# PaaI thioesterase nanobody: design rounds

The target was acyl-coenzyme A thioesterase PaaI.

Target sequence: MMQHDGFSKWLGIEIIEIKEGYSKIKMKIRAEMVNGFGIIHGGIAFSLADSAFAFACNNRNVLSVALDTSINFIKPIHIGDELTAEAKELHNGKSTGLYHISISNQNNHEVAVFKGLCYRTDKKLIEK

Starting nanobody, the first parent: QVKLEESGGGLVQAGGSLRLSCAASERSSRLIYTAWFRQAPGAEREFVAVIIWINGNAYYADSVKGRFTISRDNAKVTVYLQMNNLKREDTAVYFCAVLDGFYPSSDESKYDYWGQGTQVTVSS

Structure prediction before any mutation:
């Protein structure tokens, strides 16, 4: 649960869309997100994709947690870029779910891809 | 930091209706889930309903399903609870709360920001 996660708030994520097995979110790349050479910290893109993954896998009223994640960095990310992460459910199983997250920049160029495998617990998010 | 103000409570006859409002002090990118909870005298606070701001989807406690409707107005940054066919057991202080996270919850301990509450009293 990210309720008290200062890093997630610091990212400045804006939600565009959430629906069953899907999410679309965005954020802007700020100067403090890069190292001294102007190169974005890879954890920033990972965190954006992981957030989209969390939204997408937890909209079926079953608490789902990450089992495995991986990210591939495709293109450079620069200060001022507006990144959009789009999470799509590839497979919905009883105990697991598989998700693909694409991160694109303001020019619709794909800058990273992320794969997330979640485990679906027995716990409902809304209990009777 | 989000400040929440409830209004619309009062005394109503059984079978009647009330609409509660929860106004947020300002629009925030993390104003994602807003819920209503209620607490009767001597009881624990219990979940009533939660709405997802971006799509308007809602979840309800079984005790209020079919009688209560949660909704939102993006322009006024306000969430509503329309309460119909009120029963004596609906008498409680109603609180709105905001959860800044990735999914909604019926667990009150997950909510970070709370209003001060508004009293609803249903008379026989």
């Amino acid at each position: 649960m990210m309720q008290h996660d200062g890093f997630s708030k610091w990212l400045g994520i804006e939600i565009i869309e959430i629906k069953e097995g899907y999410s679309k979110i965005k954020m802007k790349i700020r100067a403090e997100m890069v190292n001294g050479f102007g190169i974005i910290h890879g954890g920033i893109a990972f965190s954006l994709a992981d957030s989209a993954f969390a939204f997408a896998c937890n909209n079926r009223n079953v608490l789902s947690v990450a089992l495995d994640t991986s990210i591939n960095f495709i293109k450079p990310i620069h200060i001022g870029d507006e990144l959009t992460a789009e999470a799509k459910e590839l497979h919905n199983g009883k105990s697991t779910g598989l998700y693909h997250i694409s991160i694109s920049n303001q020019n619709n160029h794909e800058v990273a891809v992320f794969k997330g495998l979640c485990y679906r617990t027995d716990k409902k998010l809304i209990e009777k | 930091q989000v400040k929440l103000e409830e209004s619309g409570g009062g005394l109503v006859q059984a079978g009647g209706s009330l609409r509660l409002s929860c106004a947020a002090s300002e629009r925030s990118s993390r104003l994602i889930y807003t819920a209503w909870f209620r607490q009767a005298p001597g009881a624990e606070r219990e979940f009533v309903a939660v709405i997802i701001w971006i799509n308007g989807n809602a979840y309800y406690a079984d005790s209020v399903k079919g009688r209560f409707t949660i909704s939102r107005d993006n322009a006024k940054v306000t969430v509503y609870l329309q309460m119909n066919n009120l029963k004596r057991e609906d008498t409680a202080v109603y609180f709105c709360a905001v959860l800044d996270g990735f999914y909604p919850s019926s667990d009150e301990s997950k909510y970070d920001y709370w209003g001060q509450g508004t009293q609803v009293t249903v008379s026989s």

Structures and binding effects on this page are computational inferences; none of them was observed in an experiment. Residues are numbered sequentially along each chain.

## 1. Leu99→Phe and Tyr103→Lys

Both mutations fell in CDR3. In the parent, binder Leu99 packed on target Gln3, and Tyr103 lay against Asn58, Leu63 and Leu125 of the target. Our model estimated that Leu99→Phe with Tyr103→Lys greatly diminished binding, and the parent was kept. The model could not place the variant reliably, so there were no new contacts to read. Lysine probably suited the two target leucines poorly because it is charged, but the pair was not separated.

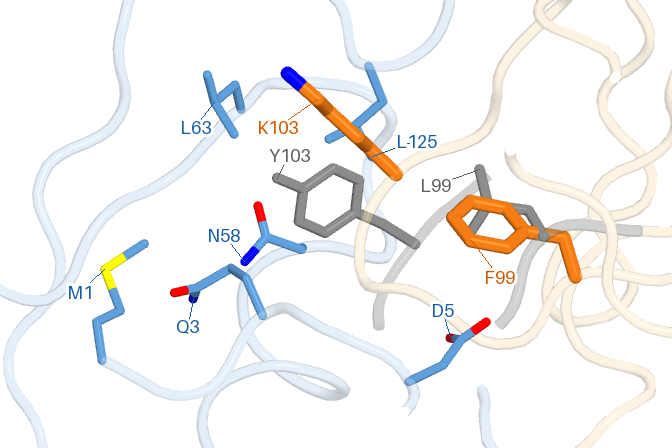
Close-up of Leu99→Phe and Tyr103→Lys near target Gln3, Asn58, Leu63 and Leu125, with the old side chains in gray, the new ones in orange and the target's residues in blue. Dashes in these pictures mark polar contacts in a single prediction; the description keeps to bonds found in a majority of the models.

## 2. Phe102→Trp

Phe102, also in CDR3, packed on target Met2, Ser51, Ala54 and Phe55. The round changed only this residue, to a larger aromatic. The binder with Phe102→Trp should bind the target far less avidly than the parent, by prediction, so Phe102 stayed. No trustworthy pose came back for the variant. Tryptophan's extra bulk may have been more than this site could take.

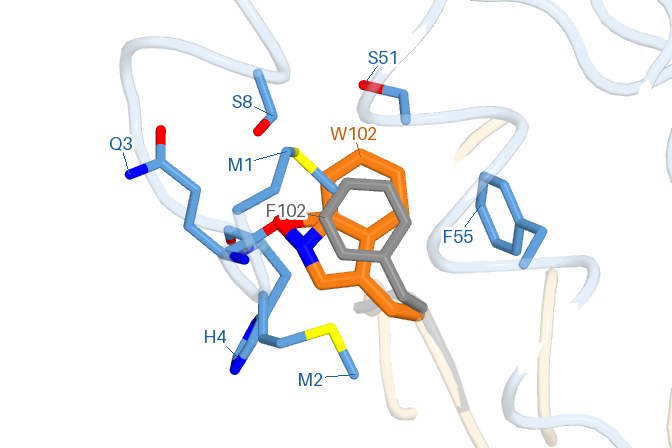
Close-up of Phe102→Trp near target Met2, Ser51 and Phe55.

## 3. Ser106→Arg and Tyr113→Glu

Ser106 sat where CDR3 met the target's C-terminal stretch. Its backbone paired with the backbone of Leu125, its side chain hydrogen-bonded to the backbone of Glu127, and it packed on Ile126. Tyr113 only grazed target Lys9. The predicted outcome of Ser106→Arg with Tyr113→Glu for engagement of the target was a large loss, and the parent stood. The variant's position on the target was left unresolved. Arginine is much larger than serine and may not have fitted so close a contact, though the glutamate was never tested apart from it.

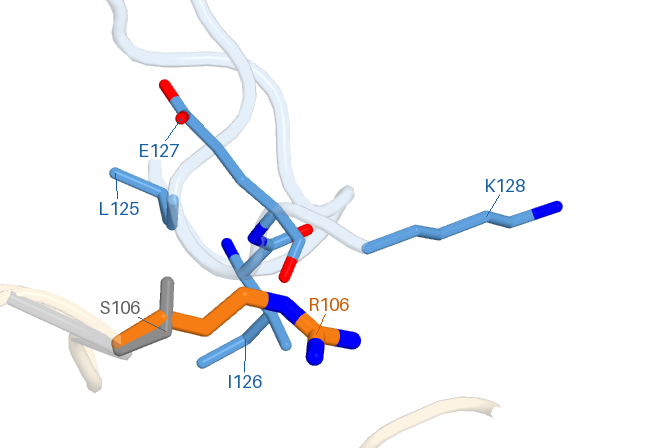
Close-up of Ser106→Arg, with the variant laid onto the earlier design's pose, near target Leu125, Ile126 and Glu127.

## 4. Arg30→Tyr and Tyr103→Asn

Arg30, in CDR1, had no lasting contact with the target in this parent. Tyr103 still packed on Asn58, Leu63 and Leu125. For the Arg30→Tyr, Tyr103→Asn variant, predicted affinity for the target fell far below the parent's, and neither mutation was carried forward. Again the model offered no dependable arrangement of the two chains. Asparagine is smaller and more polar than tyrosine, so it probably covered the target's leucines less well, but Arg30→Tyr may have contributed.

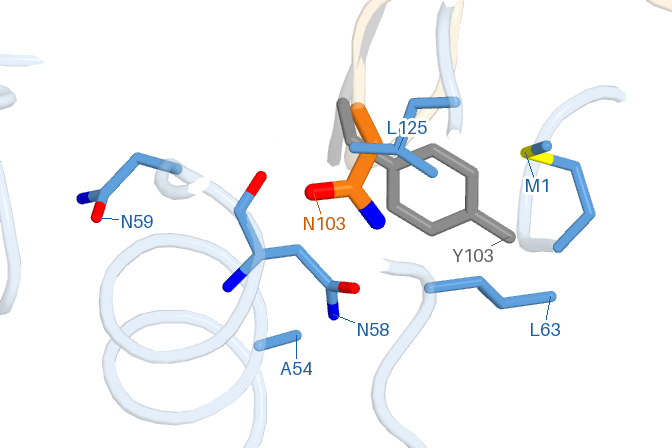
Close-up of Tyr103→Asn, with the variant laid onto the earlier design's pose, near target Asn58, Leu63 and Leu125.

## 5. Arg30→Leu and Asn55→Ala

Arg30 was still without a steady partner. Asn55, in CDR2, used its side chain to hydrogen-bond to the backbone of target Ile18. Predicted binding change for Arg30→Leu with Asn55→Ala: a large decrease. The parent was unchanged, and the variant's pose was too uncertain to interpret. Alanine's side chain cannot form a hydrogen bond, so the link to Ile18 was probably lost, though the share due to Arg30→Leu is unknown.

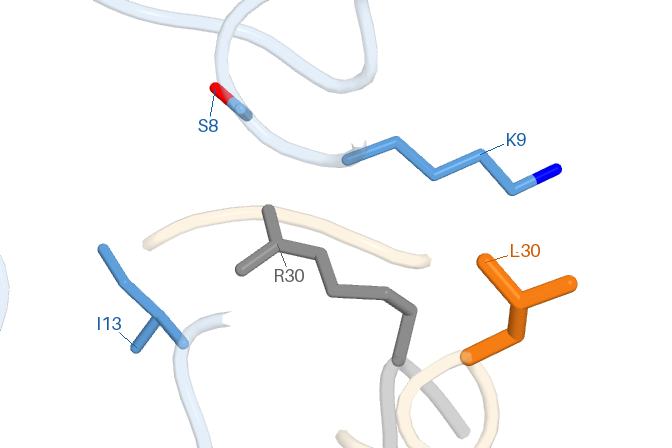
Close-up of Arg30→Leu near target Ser8, Lys9 and Ile13.

## 6. Pro104→Met

Pro104, in CDR3 between Tyr103 and Ser106, only brushed target Leu125 and Ile126. Our model estimated that Pro104→Met boosted binding, and the variant became the new parent. Met104 packed on Asn61, Leu125 and Ile126. Nearby, the side chain of Ser106 gained a hydrogen bond to the backbone of Leu125, while binder Tyr59 gave up its packing on Asn61. As the only mutation in the round, Pro104→Met accounts for the predicted gain, probably because its longer nonpolar side chain covered more of the target's greasy surface.

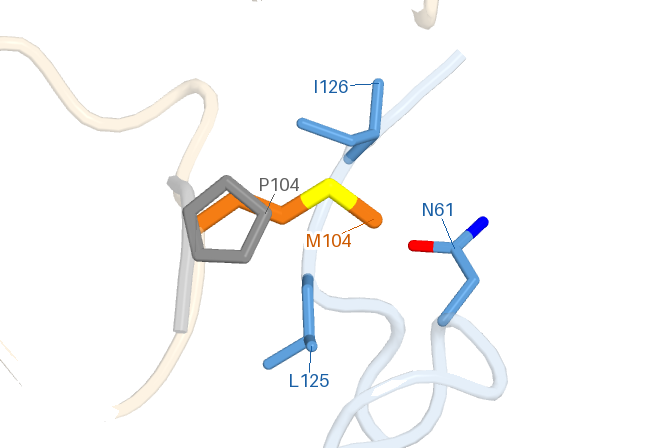
Close-up of Pro104→Met near target Asn61, Leu125 and Ile126.

## 7. Ile52→Met and Phe102→Tyr

In the new parent, Ile52 of CDR2 had no steady contact with the target, and Phe102 packed on Met1, Ser51, Ala54 and Phe55. The binder with Ile52→Met and Phe102→Tyr should bind the target more avidly than the parent, according to the model, and both mutations were carried forward. Met52 now packed on Ile18. Tyr102 kept Ser51, Ala54 and Phe55, added packing on Ser8, and hydrogen-bonded to Ser8 and Ser51 through its side chain and to Gln3 through its backbone. Tyrosine's hydroxyl probably suited the two serines, but the gain belongs to the pair.

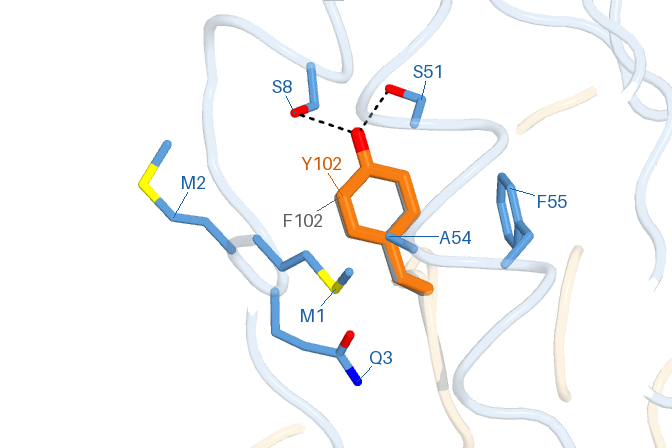
Close-up of Phe102→Tyr near target Ser8, Ser51, Ala54 and Phe55.

## 8. Arg30→Tyr and Tyr103→Phe

Arg30 now packed on target Lys9 despite their like charges. Tyr103 packed on Gln3, Asn58, Leu63 and Leu125, and its backbone hydrogen-bonded to Gln3. The predicted outcome of Arg30→Tyr with Tyr103→Phe for engagement of the target was a large loss, so the parent remained. The binder was modelled in a different pose: Tyr30 packed on His78 and hydrogen-bonded to Asp81 and Gln106, while Phe103 had no stable contact. The original interface was evidently not held, but the contacts do not show which mutation shifted it.

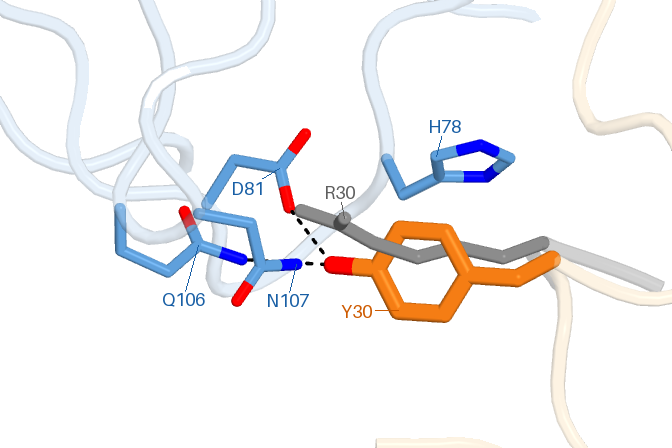
Close-up of Arg30→Tyr, with the old binder laid onto the new pose, near target His78, Asp81 and Gln106.

## 9. Ile32→Leu and Asn55→Ser

Ile32, in CDR1, packed on target Ile15 and Phe55. Asn55 again hydrogen-bonded to the backbone of Ile18. For the Ile32→Leu, Asn55→Ser variant, predicted affinity for the target fell steeply, and the parent was kept. Leu32 touched the same two residues as before, but Ser55 merely grazed Ile18 and its hydrogen bond was gone. Binder Ile54 also lost its packing on Ile16 and Ile18, and Arg30 was no longer close to Lys9. Serine is shorter than asparagine and may not have reached Ile18, although the two mutations were tested only together.

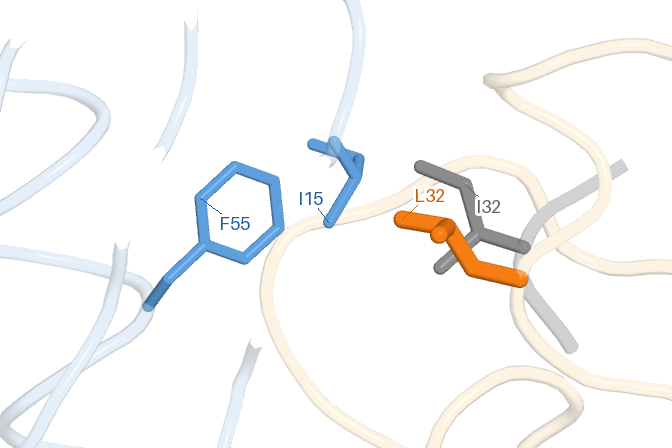
Close-up of Ile32→Leu near target Ile15 and Phe55.

## 10. Arg30→Ile

This round changed Arg30 alone, which still packed on the like-charged Lys9. Predicted binding change for Arg30→Ile: a decrease. Arg30 was retained. Ile30 still packed on Lys9, and the charge clash was gone, so the contacts do not explain the loss.

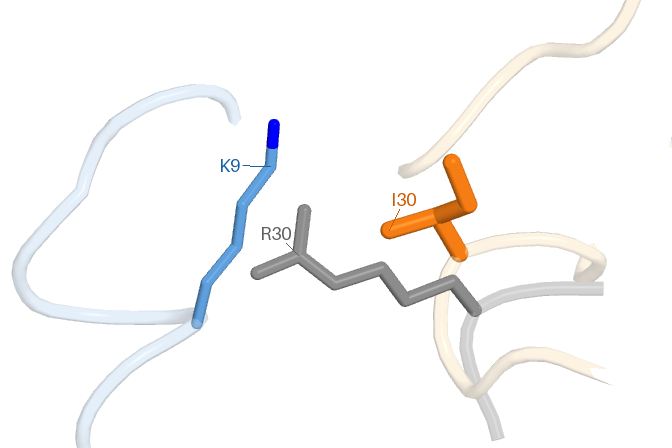
Close-up of Arg30→Ile near target Lys9.

## 11. Arg30→Ser and Asp100→Ser

Arg30 was in the same place, against Lys9. Asp100, in CDR3, lightly touched target His4 and Lys9. Our model estimated that Arg30→Ser with Asp100→Ser boosted binding, and the double variant became the parent. Ser30 had no steady contact, Ser100 only skimmed Met2, and Tyr103 gained packing on Met1. Removing the like charge beside Lys9 may have helped, but the previous round suggests that this alone was not enough, and the two serines cannot be credited separately.

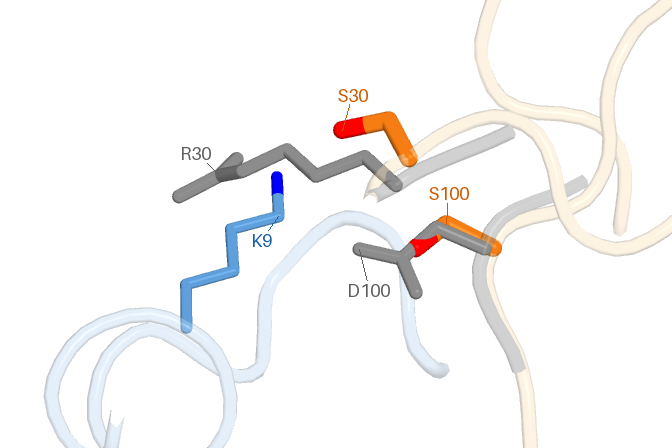
Close-up of Arg30→Ser and Asp100→Ser near target Lys9.

## 12. Ser100→Tyr and Tyr102→Ile

Ser100 barely met Met2. Tyr102 packed on Met2, Ser51, Ala54 and Phe55, and its side chain hydrogen-bonded to Ser8 and Ser51. The binder with Ser100→Tyr and Tyr102→Ile should bind the target less avidly than the parent, by the model's estimate, and neither mutation was kept. Tyr100 packed on Lys9, Met52 on Phe55 and Tyr59 on Asn61. Ile102 held Ser51, Ala54 and Phe55 but lost Met2 and both hydrogen bonds. Tyr103 also left Met1, and the backbone pairing of Ser106 with Leu125 disappeared. Isoleucine's side chain cannot hydrogen-bond to the serines, which probably contributed.

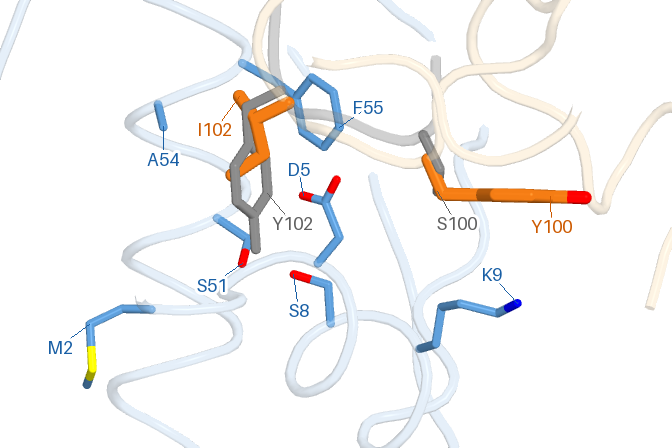
Close-up of Ser100→Tyr and Tyr102→Ile near target Ser8, Lys9, Ser51, Ala54 and Phe55.

## 13. Ile32→Arg and Ser106→Tyr

Ile32 packed on Ile15. Ser106 kept its backbone pairing with Leu125, its side-chain hydrogen bond to the backbone of Glu127 and its packing on Ile126. The predicted outcome of Ile32→Arg with Ser106→Tyr for engagement of the target was a large loss, and the parent held. The variant could not be docked with any certainty. Arginine put a charge where a greasy residue had met Ile15, and tyrosine is far bulkier than serine; either could have been responsible.

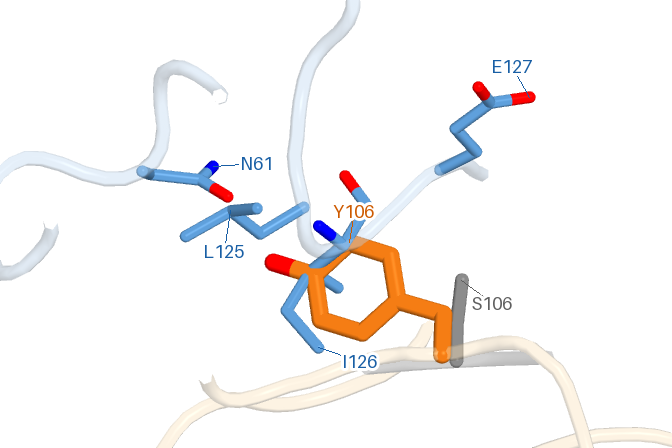
Close-up of Ser106→Tyr, with the variant laid onto the earlier design's pose, near target Leu125, Ile126 and Glu127.

## 14. Ile54→Val and Ser105→Asn

Ile54, in CDR2, packed on Ile15, Ile16 and Ile18. Ser105, in CDR3, lightly touched Leu125 and Ile126. For the Ile54→Val, Ser105→Asn variant, predicted affinity for the target fell relative to the parent, which was left as it was. Val54 lost Ile16, while Asn105 touched its neighbors as lightly as serine had. Elsewhere, Val50 lost Ile126 and Met104 lost Asn61 and Leu125, although Ser106 gained a side-chain hydrogen bond to the backbone of Leu125. Valine is smaller than isoleucine and probably covered less of the strand.

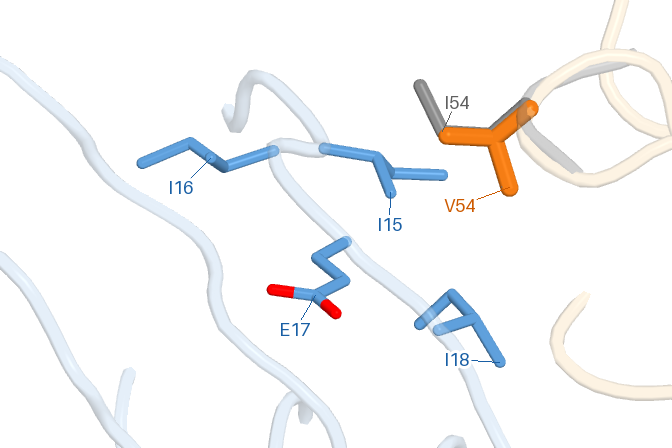
Close-up of Ile54→Val near target Ile15, Ile16 and Ile18.

## 15. Tyr59→Arg

Tyr59, in CDR2, packed on target Ile126 and was the only residue changed. Predicted binding change for Tyr59→Arg: a large decrease. Tyr59 stayed in the parent. Arg59 still packed on Ile126, and Ile32 gained Phe55, while Tyr103 lost Met1. These small shifts do not account for so large a drop.

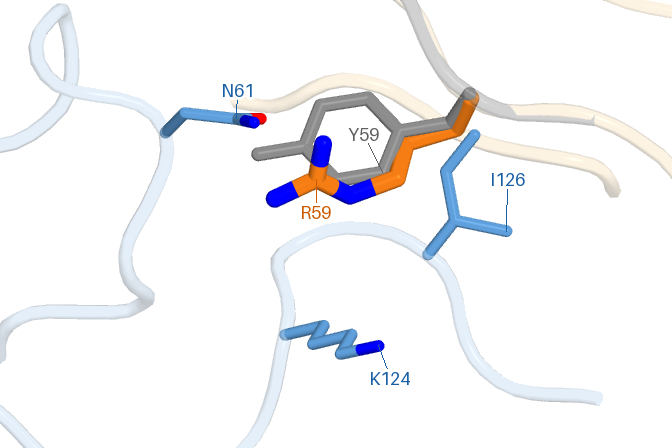
Close-up of Tyr59→Arg, with the old binder laid onto the new pose, near target Asn61, Lys124 and Ile126.

## 16. Tyr102→Arg and Tyr111→Glu

Tyr102 packed on Met2, Ser51, Ala54 and Phe55 and hydrogen-bonded to Ser8 and Ser51. Tyr111, also in CDR3, had no steady contact with the target. Our model estimated that Tyr102→Arg with Tyr111→Glu greatly diminished binding, and the parent was retained. The predicted complex was too uncertain to yield contacts. Arginine's charge probably suited the nonpolar part of this site poorly, though Tyr111→Glu was not tested separately.

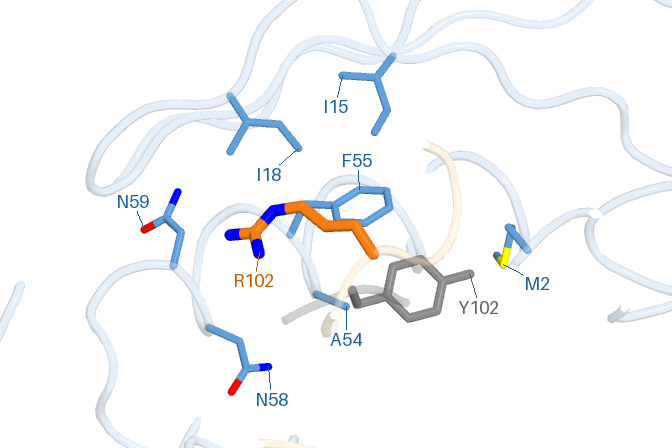
Close-up of Tyr102→Arg near target Met2, Ala54 and Phe55.

## Final design

The parent left standing was the variant from round 11, carrying Arg30→Ser, Ile52→Met, Asp100→Ser, Phe102→Tyr and Pro104→Met. It was predicted to bind far better than the starting nanobody, with a confidently modelled interface.

Final nanobody: QVKLEESGGGLVQAGGSLRLSCAASERSSSLIYTAWFRQAPGAEREFVAVIMWINGNAYYADSVKGRFTISRDNAKVTVYLQMNNLKREDTAVYFCAVLSGYYMSSDESKYDYWGQGTQVTVSS

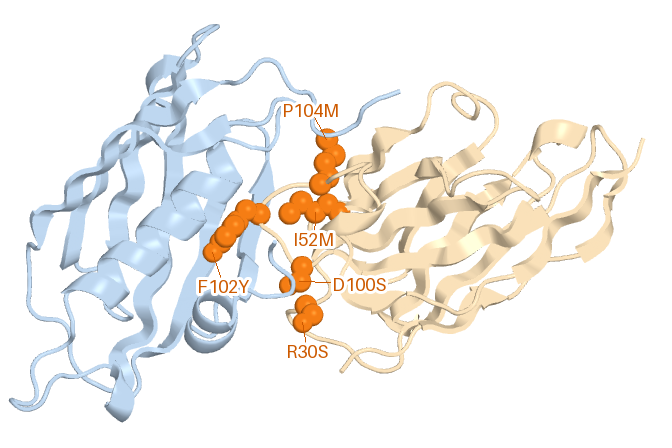
The whole final complex, with the target in pale blue, the binder in pale orange and the side chains that differ from the start as orange spheres.

## What this target wants from a binder

The predictions favor a CDR3 that combines greasy cover with a few well-placed hydrogen bonds. At 102 they favor tyrosine, which packs by Ala54 and Phe55 and bonds to Ser8 and Ser51. Tryptophan alone lost heavily, while isoleucine and arginine lost in pairs. At 103, tyrosine outlasted lysine, asparagine and phenylalanine, though always with a second mutation present. Methionine at 104 has the clearest support, having been tested alone. Position 106 seems to want a small residue such as serine, since arginine and tyrosine both came with large predicted losses, again in pairs.

In CDR2, the predictions favor asparagine at 55 to reach the backbone of Ile18, and isoleucine at 54 against the Ile15 to Ile18 strand. The alternatives there were tested only in company. Methionine at 52 adds contact with Ile18, but it arrived together with Tyr102. Tyrosine at 59 is better supported, because arginine lost heavily on its own. In CDR1, Ile32 suits Ile15, and a charge there looks risky.

Position 30 is less settled: serine did well alongside Ser100, while isoleucine alone did not. Overall, the predictions advise against bulk at 106, and against charge at the positions facing the target's nonpolar residues.